The starting design is a 73-residue minibinder with three helices, set against a SnoaL-like domain-containing protein from Ectothiorhodospiraceae.

Target sequence: MCYLLSKLPAAKRLTSRKSQPDGALMKHTEQFLREFNEAWAREDAAAILAAVTDDIRFRMANEAGVGSKEDFAKVLNDMQGSGNTFELAIDRVIVGDGQAAVNGEMRMTDTSGQKKIYAFCDIYTLRGDKISEMMAYVMEKAAS

Starting binder: MSRSERRRRRRVRRIMRRNEGRIRRVQGSLTPEQRERFLRFLDSLRENPTENAEGVLLLILRLFDFFFRGSSS

The predicted pose of the binder on its target:
Amino acid sequence: MCYLLSKLPAAKRLTSRKSQPDGALMKHTEQFLREFNEAWAREDAAAILAAVTDDIRFRMANEAGVGSKEDFAKVLNDMQGSGNTFELAIDRVIVGDGQAAVNGEMRMTDTSGQKKIYAFCDIYTLRGDKISEMMAYVMEKAAS
Amino acid sequence: MSRSERRRRRRVRRIMRRNEGRIRRVQGSLTPEQRERFLRFLDSLRENPTENAEGVLLLILRLFDFFFRGSSS
């Protein structure tokens, strides 16, 4: 018994019905993420916390992290006042549909004037106007 | 103290023991004032553990190392 099972190729239906980020939305998202990263350089926990969802998932690569704004706030509020100076240089902001990436360098100067440079790449998931997930990859650059 | 609170506190102690080397390394890189703040945070986590104490501990270890690092040798 041989059935000719007609496997219709999946119709290539390009529906352009999904709303795509336009130039104004991408600029808004890019500006939001630039401001968010500047808040880290200022050690501004209030601004950081205002930018995330109540169920924010924040972790640094390869480690367990926090899964609520409440836990994130406990960590950030205890860490303010380092005395160090941070200078941010963003290389790229890449914005997709509900996701984004930012990479760059953070330059730290401690209270004795010694300097360290960190390279970073952060991956974001966005929900509404806020960050719902963030994965940070941070690496101290060699040489000095 | 309830049974669930005792269980959470035992979990925190286990997590801190697992991370003892990192805790000592961070502690040793801090000024006395910073070390006192760090130790107070660890005591708070022991006394009032969250459900995600490991995530909180690991994140604070990273952020103390990043933001409170003293001059490098």

The binder's third helix supplies most of the interface. Its Leu59 sits among target Phe58, Met60, Val66, Phe72 and Val75, while its Ile60, Leu63, Phe64 and Phe67 gather around target Met79. Binder Arg22 and Arg62 form salt bridges with target Glu63.

All structures and effects on binding described here come from calculation, not experiment. Each mutant is made from the baseline, the best binder so far, and compared with it.

## Position 69

What does R69G do in the binder's tail? Predicted affinity rises. Arg69 pairs with target Glu140 but lies near the like-charged target Lys116. Glycine gives up the salt bridge and makes a backbone hydrogen bond to Lys116, probably also relieving repulsion. R69G joins the baseline.

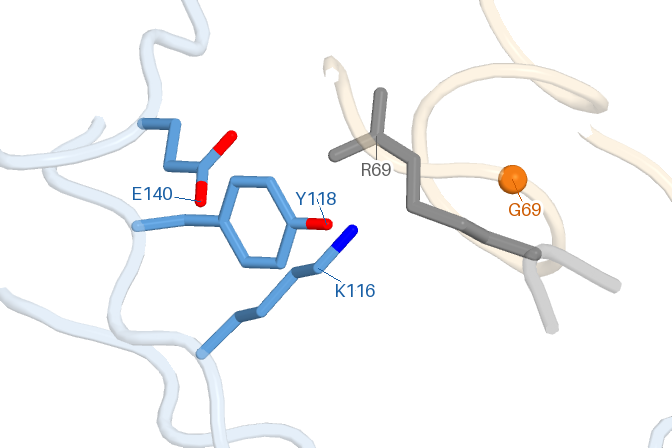
R69G, with the old side chain gray, the new residue orange, and target Lys116, Tyr118 and Glu140 blue. The close-ups each come from a single predicted structure, whose polar contacts are dashed; some don't hold up in repeat predictions, and the text doesn't count them.

## Position 67

How does F67R, at the end of helix 3, fare? Computed binding goes down steeply. Phe67 rests against target Trp40, Met79 and Phe86, a hydrophobic patch that probably suits a charge poorly. The mutant cannot be placed reliably.

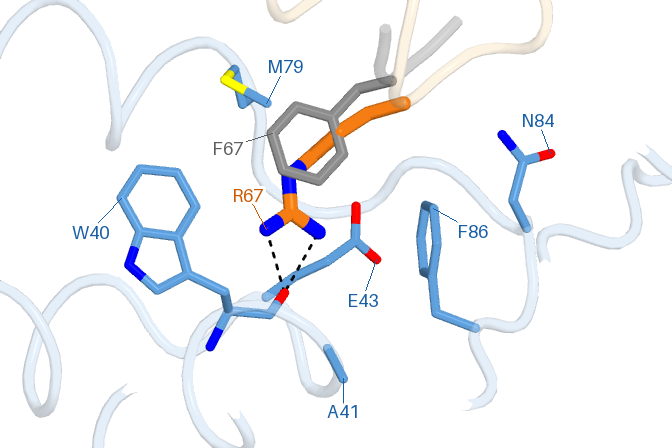
F67R beside target Trp40, Met79 and Phe86.

## Position 63

Can helix 3 take L63N, which roughly preserves size? The calculation strongly disfavors it. In the baseline, Leu63 touches target Trp40, Met60 and Met79. No dependable binding arrangement emerges with asparagine, perhaps because burying its amide costs hydrogen bonds to water.

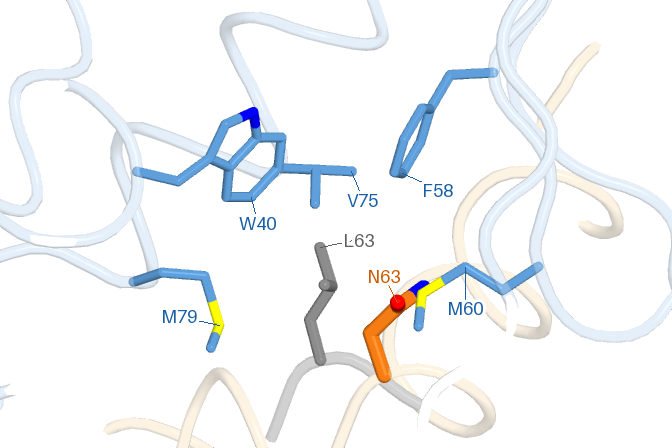
L63N laid onto the earlier design's pose, with target Trp40, Met60 and Met79.

## Position 44

Does S44T in helix 2 matter? Predicted affinity is essentially unchanged. Neither residue holds a steady target contact. Elsewhere, binder Phe41 gains contact with target Val75, and binder Phe66 a backbone hydrogen bond to target Tyr118, without clear benefit. Ser44 stays.

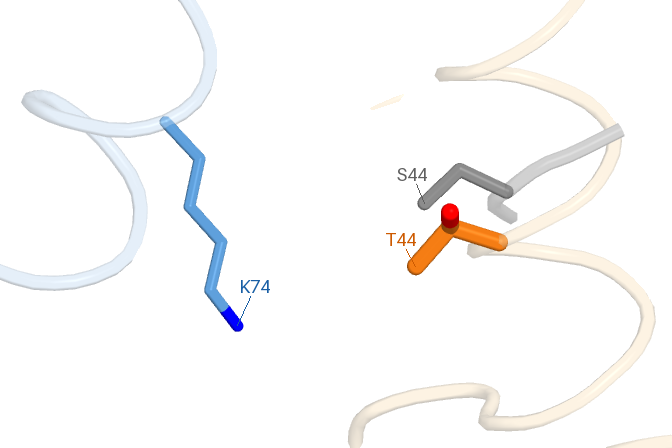
S44T with target Lys74.

## Position 56

What happens when V56Y puts a ring on helix 3? Predicted affinity falls sharply. Valine touches target Asp71, whereas tyrosine reaches target Val66, Lys74 and Val75 and hydrogen-bonds to Asp78. These added contacts do not explain the loss.

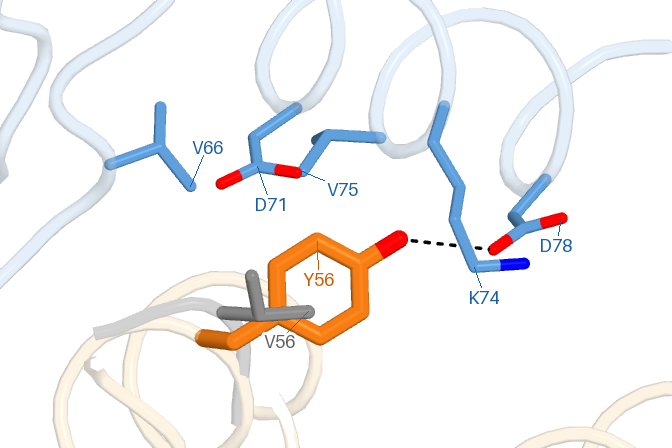
V56Y among target Val66, Asp71, Lys74, Val75 and Asp78.

## Positions 59 and 62

What comes of L59F with R62L? By the model, this mutant is far less likely to bind, and its placement is uncertain. Leu59 nestles against target Phe58, Met60, Val66 and Val75, where a ring may be too bulky. Leucine at 62 cannot keep the salt bridge to target Glu63. Either mutation could be responsible.

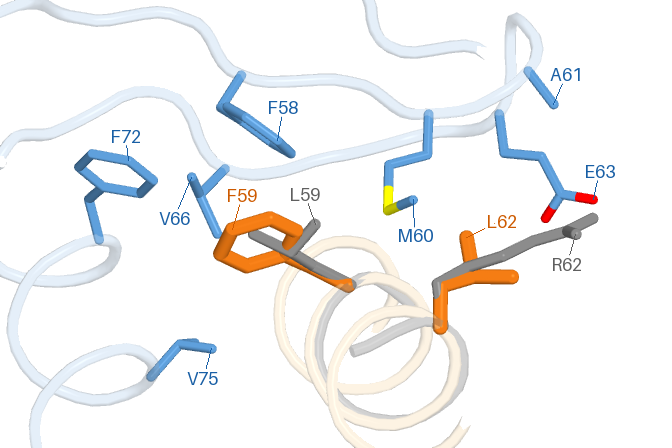
L59F and R62L near target Phe58, Met60, Glu63 and Val75.

## Positions 59 and 69

How are two acids, L59D and G69E, received? Predicted affinity decreases greatly, with no trustworthy complex. Aspartate would bring charge into the hydrophobic site of Leu59, while glutamate might disturb the backbone bond from Gly69 to target Lys116. Their effects cannot be separated.

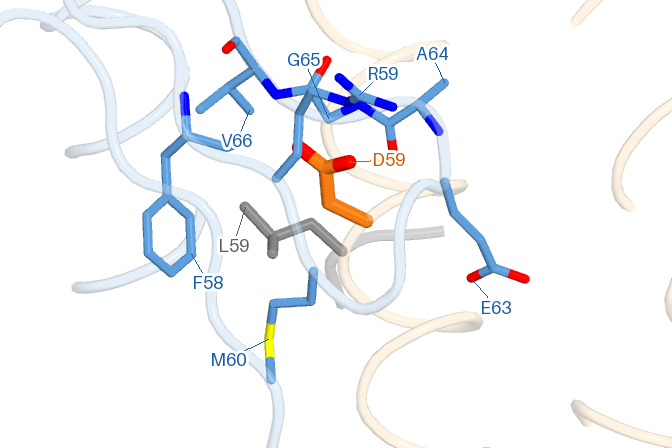
L59D laid onto the earlier design's pose, with target Phe58, Met60 and Val66.

## Positions 37 and 66

What about R37K with F66H? Computed binding drops a long way, and the model settles on no clear fit. Binder Arg37 hydrogen-bonds to the backbone of target Gln80, and binder Phe66 meets target Phe86, Met106, Tyr118 and Val138. Lysine's shorter reach or histidine's polarity could be the cause.

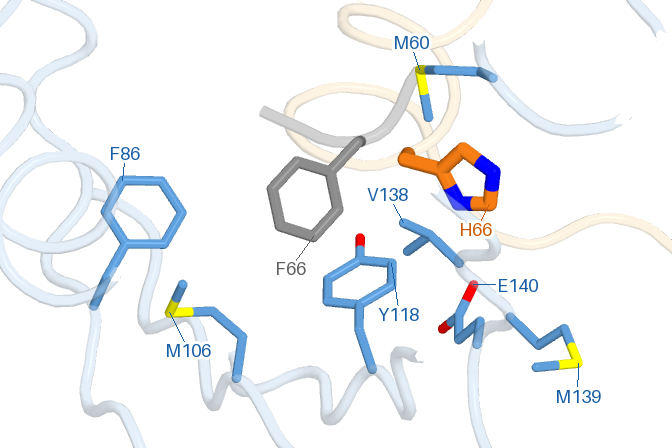
F66H with target Phe86, Met106, Tyr118 and Val138.

## Positions 58 and 63

Does helix 3 accommodate L58R and L63T? The pair is heavily disfavored by the calculation, leaving the new contacts unknown. Leu58 lies against target Ala64, and Leu63 against target Trp40, Met60 and Met79. The result echoes L63N, although the arginine may contribute too.

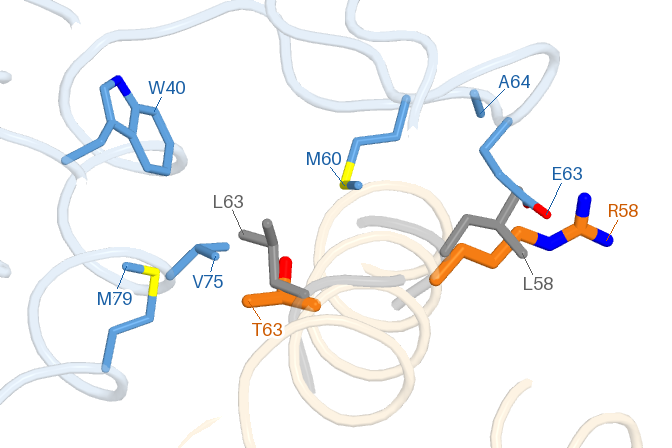
L63T and L58R near target Trp40, Met60, Ala64 and Met79.

## Positions 50 and 55

What follows from T50E in a loop and G55Y in helix 3? Predicted affinity falls far, without a reliable bound structure. Thr50 only grazes target Asp71 and Lys74, and Gly55 skims the target loop from Ala64 to Val66. Glutamate may repel Asp71, or tyrosine may lack room.

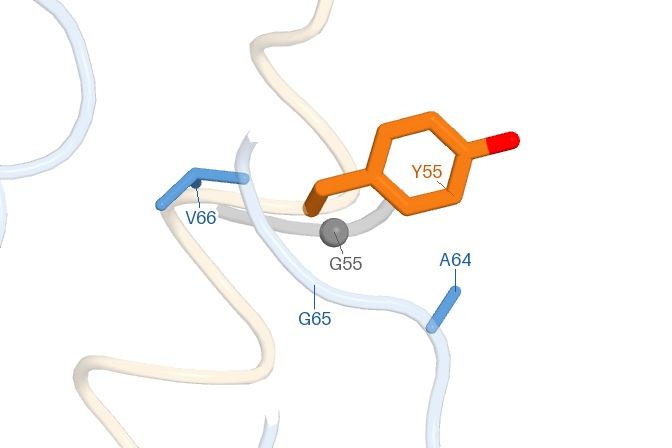
G55Y beside target Ala64, Gly65 and Val66.

## Positions 22 and 66

How do the smaller side chains of R22N and F66S perform? The model finds binding much less likely and offers no firm placement. The binder gives up both the arginine that pairs with target Glu63 and the ring that lies against target Tyr118 and Val138.

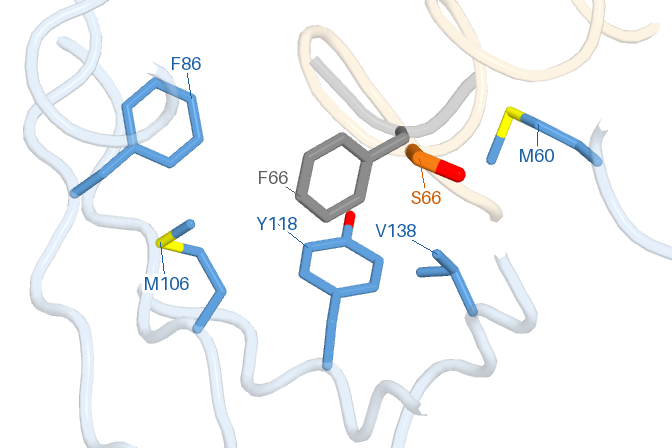
F66S with target Phe86, Met106, Tyr118 and Val138.

## Position 22

What does R22Y alone do in helix 1? Predicted affinity decreases. Tyrosine finds no lasting target contact to replace the salt bridge with target Glu63, which suggests that this charge pair is useful.

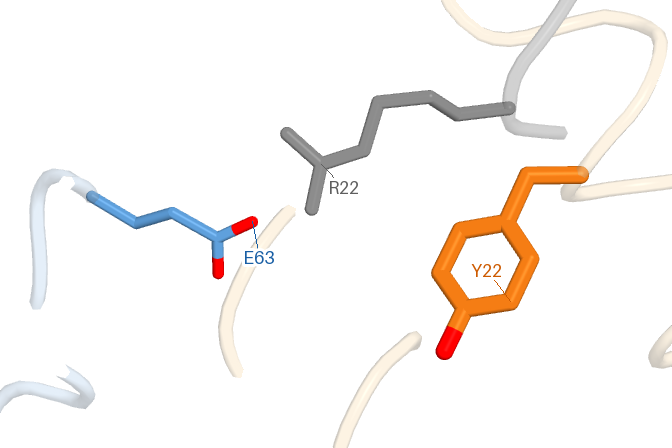
R22Y and target Glu63.

## Positions 66 and 70

Where do F66I and G70S lead? Computed binding goes up. Ile66 loses the ring's contacts with target Phe86 and Met106, but keeps Tyr118 and Val138 and makes a backbone hydrogen bond to Tyr118. Ser70 forms a backbone bond to target Lys116, which glycine hardly reaches.

Binder Leu59 and Phe68 also pick up target Phe72 and Gly81, respectively. Both mutations enter the baseline, and neither can be credited alone.

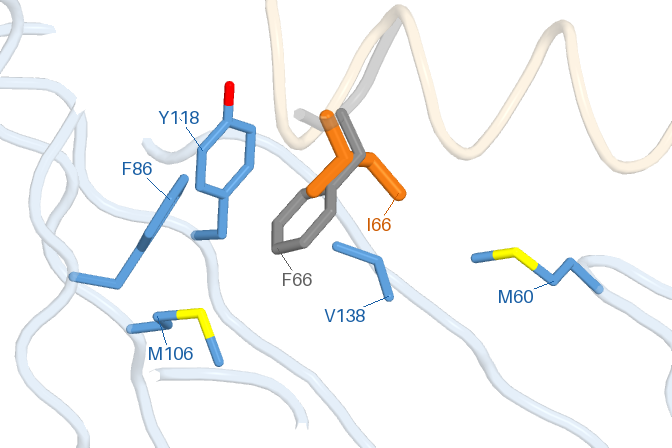
F66I with target Phe86, Met106, Tyr118 and Val138.

## Positions 67 and 68

What if F67R comes with F68M? Predicted affinity plunges. Arg67 still touches target Met79 and Phe86, but trades packing against Trp40 for a hydrogen bond to its backbone. Met68 keeps target Ser82 while losing Met79 and Gly81, and binder Ile60 loses Met79 too. Given its earlier result, F67R is the likelier cause.

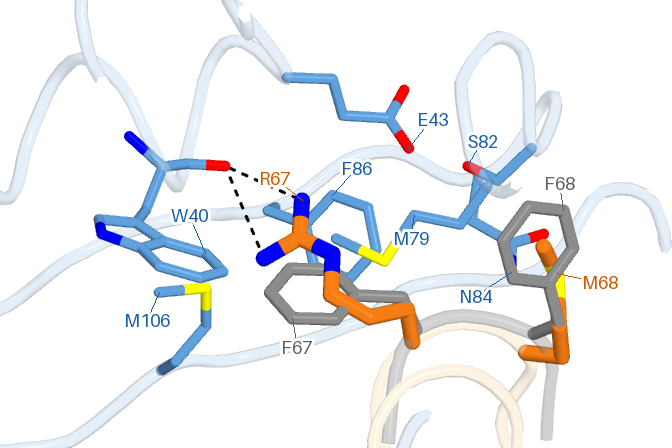
F67R and F68M near target Trp40, Met79, Ser82 and Phe86.

## Positions 41 and 63

How does the calculation treat F41L with L63E? It strongly disfavors the mutant and yields no convincing complex. Binder Phe41 leans on target Asp78, a contact that leucine might weaken. Glutamate at 63 would bury charge beside target Trp40, Met60 and Met79, plausibly the greater cost.

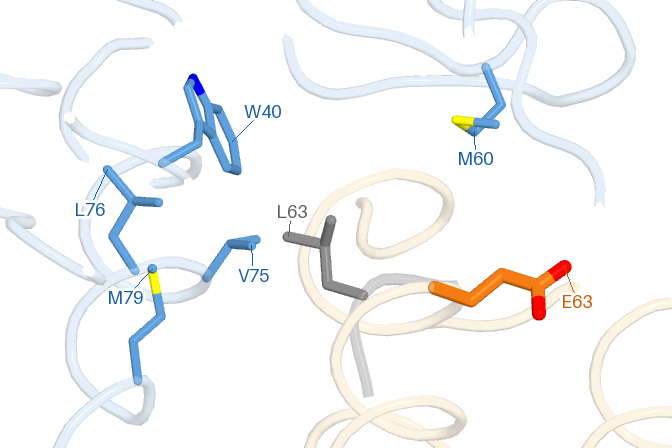
L63E among target Trp40, Met60 and Met79.

## Positions 37 and 70

What is the effect of R37Q with S70Y? Computed binding goes down. Gln37 hydrogen-bonds to the backbone of target Asp78 and Gln80, which this baseline's arginine only brushes. However, Tyr70 loses the backbone bond to target Lys116, and binder Thr50 and Phe68 lose target Lys74 and Gly81, respectively. These losses may outweigh the gain.

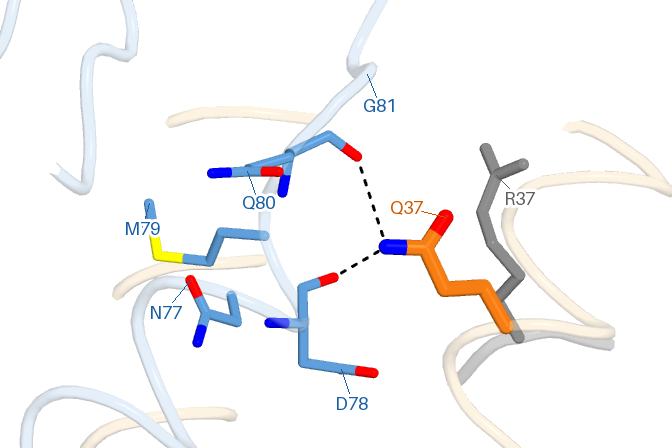
R37Q with target Asp78, Gln80 and Gly81.

## Positions 60 and 68

What happens when I60G accompanies F68M? Predicted affinity increases. Ile60 contacts target Val75 and Met79, whereas glycine scarcely reaches Val75. Met68 retains target Met79 and Ser82 but not Gly81.

Elsewhere, target Asp78 gains a salt bridge from binder Arg40 and packing from binder Phe64. Removing bulk may let the helices settle differently, though neither mutation is tested alone. Both are carried forward.

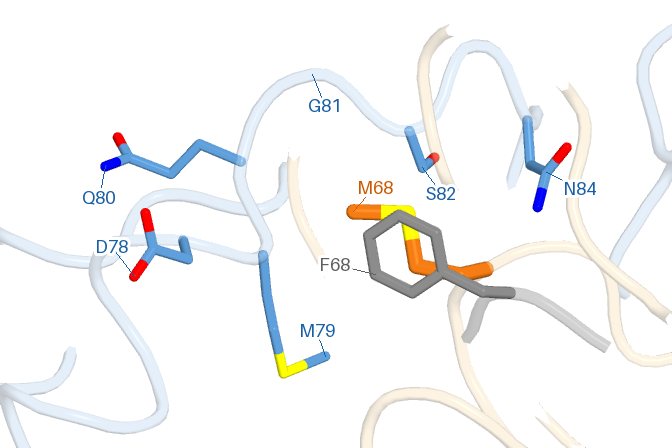
F68M beside target Met79, Gly81 and Ser82.

## Position 65

Does removing a charge from helix 3 with D65S make a difference? Computed binding stays about level. Both residues make only glancing contact with target Lys116 and Tyr118, and the baseline keeps Asp65.

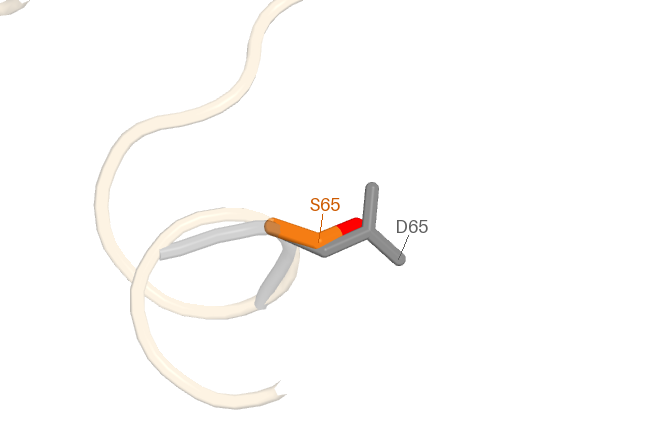
D65S, with no target residue close enough to be drawn.

## What this target wants

The best design carries I60G, F66I, F68M, R69G and G70S, and its predicted affinity is far above that of the start.

Final binder: MSRSERRRRRRVRRIMRRNEGRIRRVQGSLTPEQRERFLRFLDSLRENPTENAEGVLLLGLRLFDIFMGSSSS

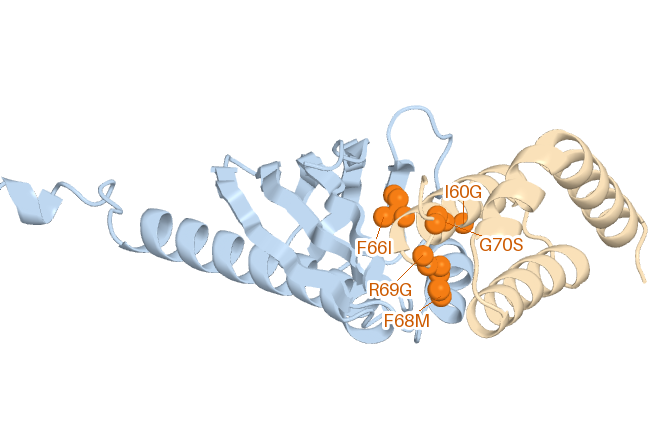
The final complex, with the target pale blue, the binder pale orange and side chains that differ from the start as orange spheres.

The predictions favor a hydrophobic face on binder helix 3: Leu59 against target Phe58, Met60 and Phe72, Leu63 and Phe67 against target Trp40 and Met79, and Ile66 against target Tyr118 and Val138. The case against polar or charged replacements is clearest at 63 and 67, where single mutations test it. At 59 and 66 it rests on paired mutations.

Around that core, the model favors binder Arg22 and Arg40 opposite target Glu63 and Asp78, and small, uncharged residues at 69 and 70 near target Lys116. It also prefers Gly60 together with Met68, while every mutant that introduces a ring at 55, 56 or 59 is disfavored. Added bulk there is best avoided, since touching more of the target does not by itself raise predicted affinity.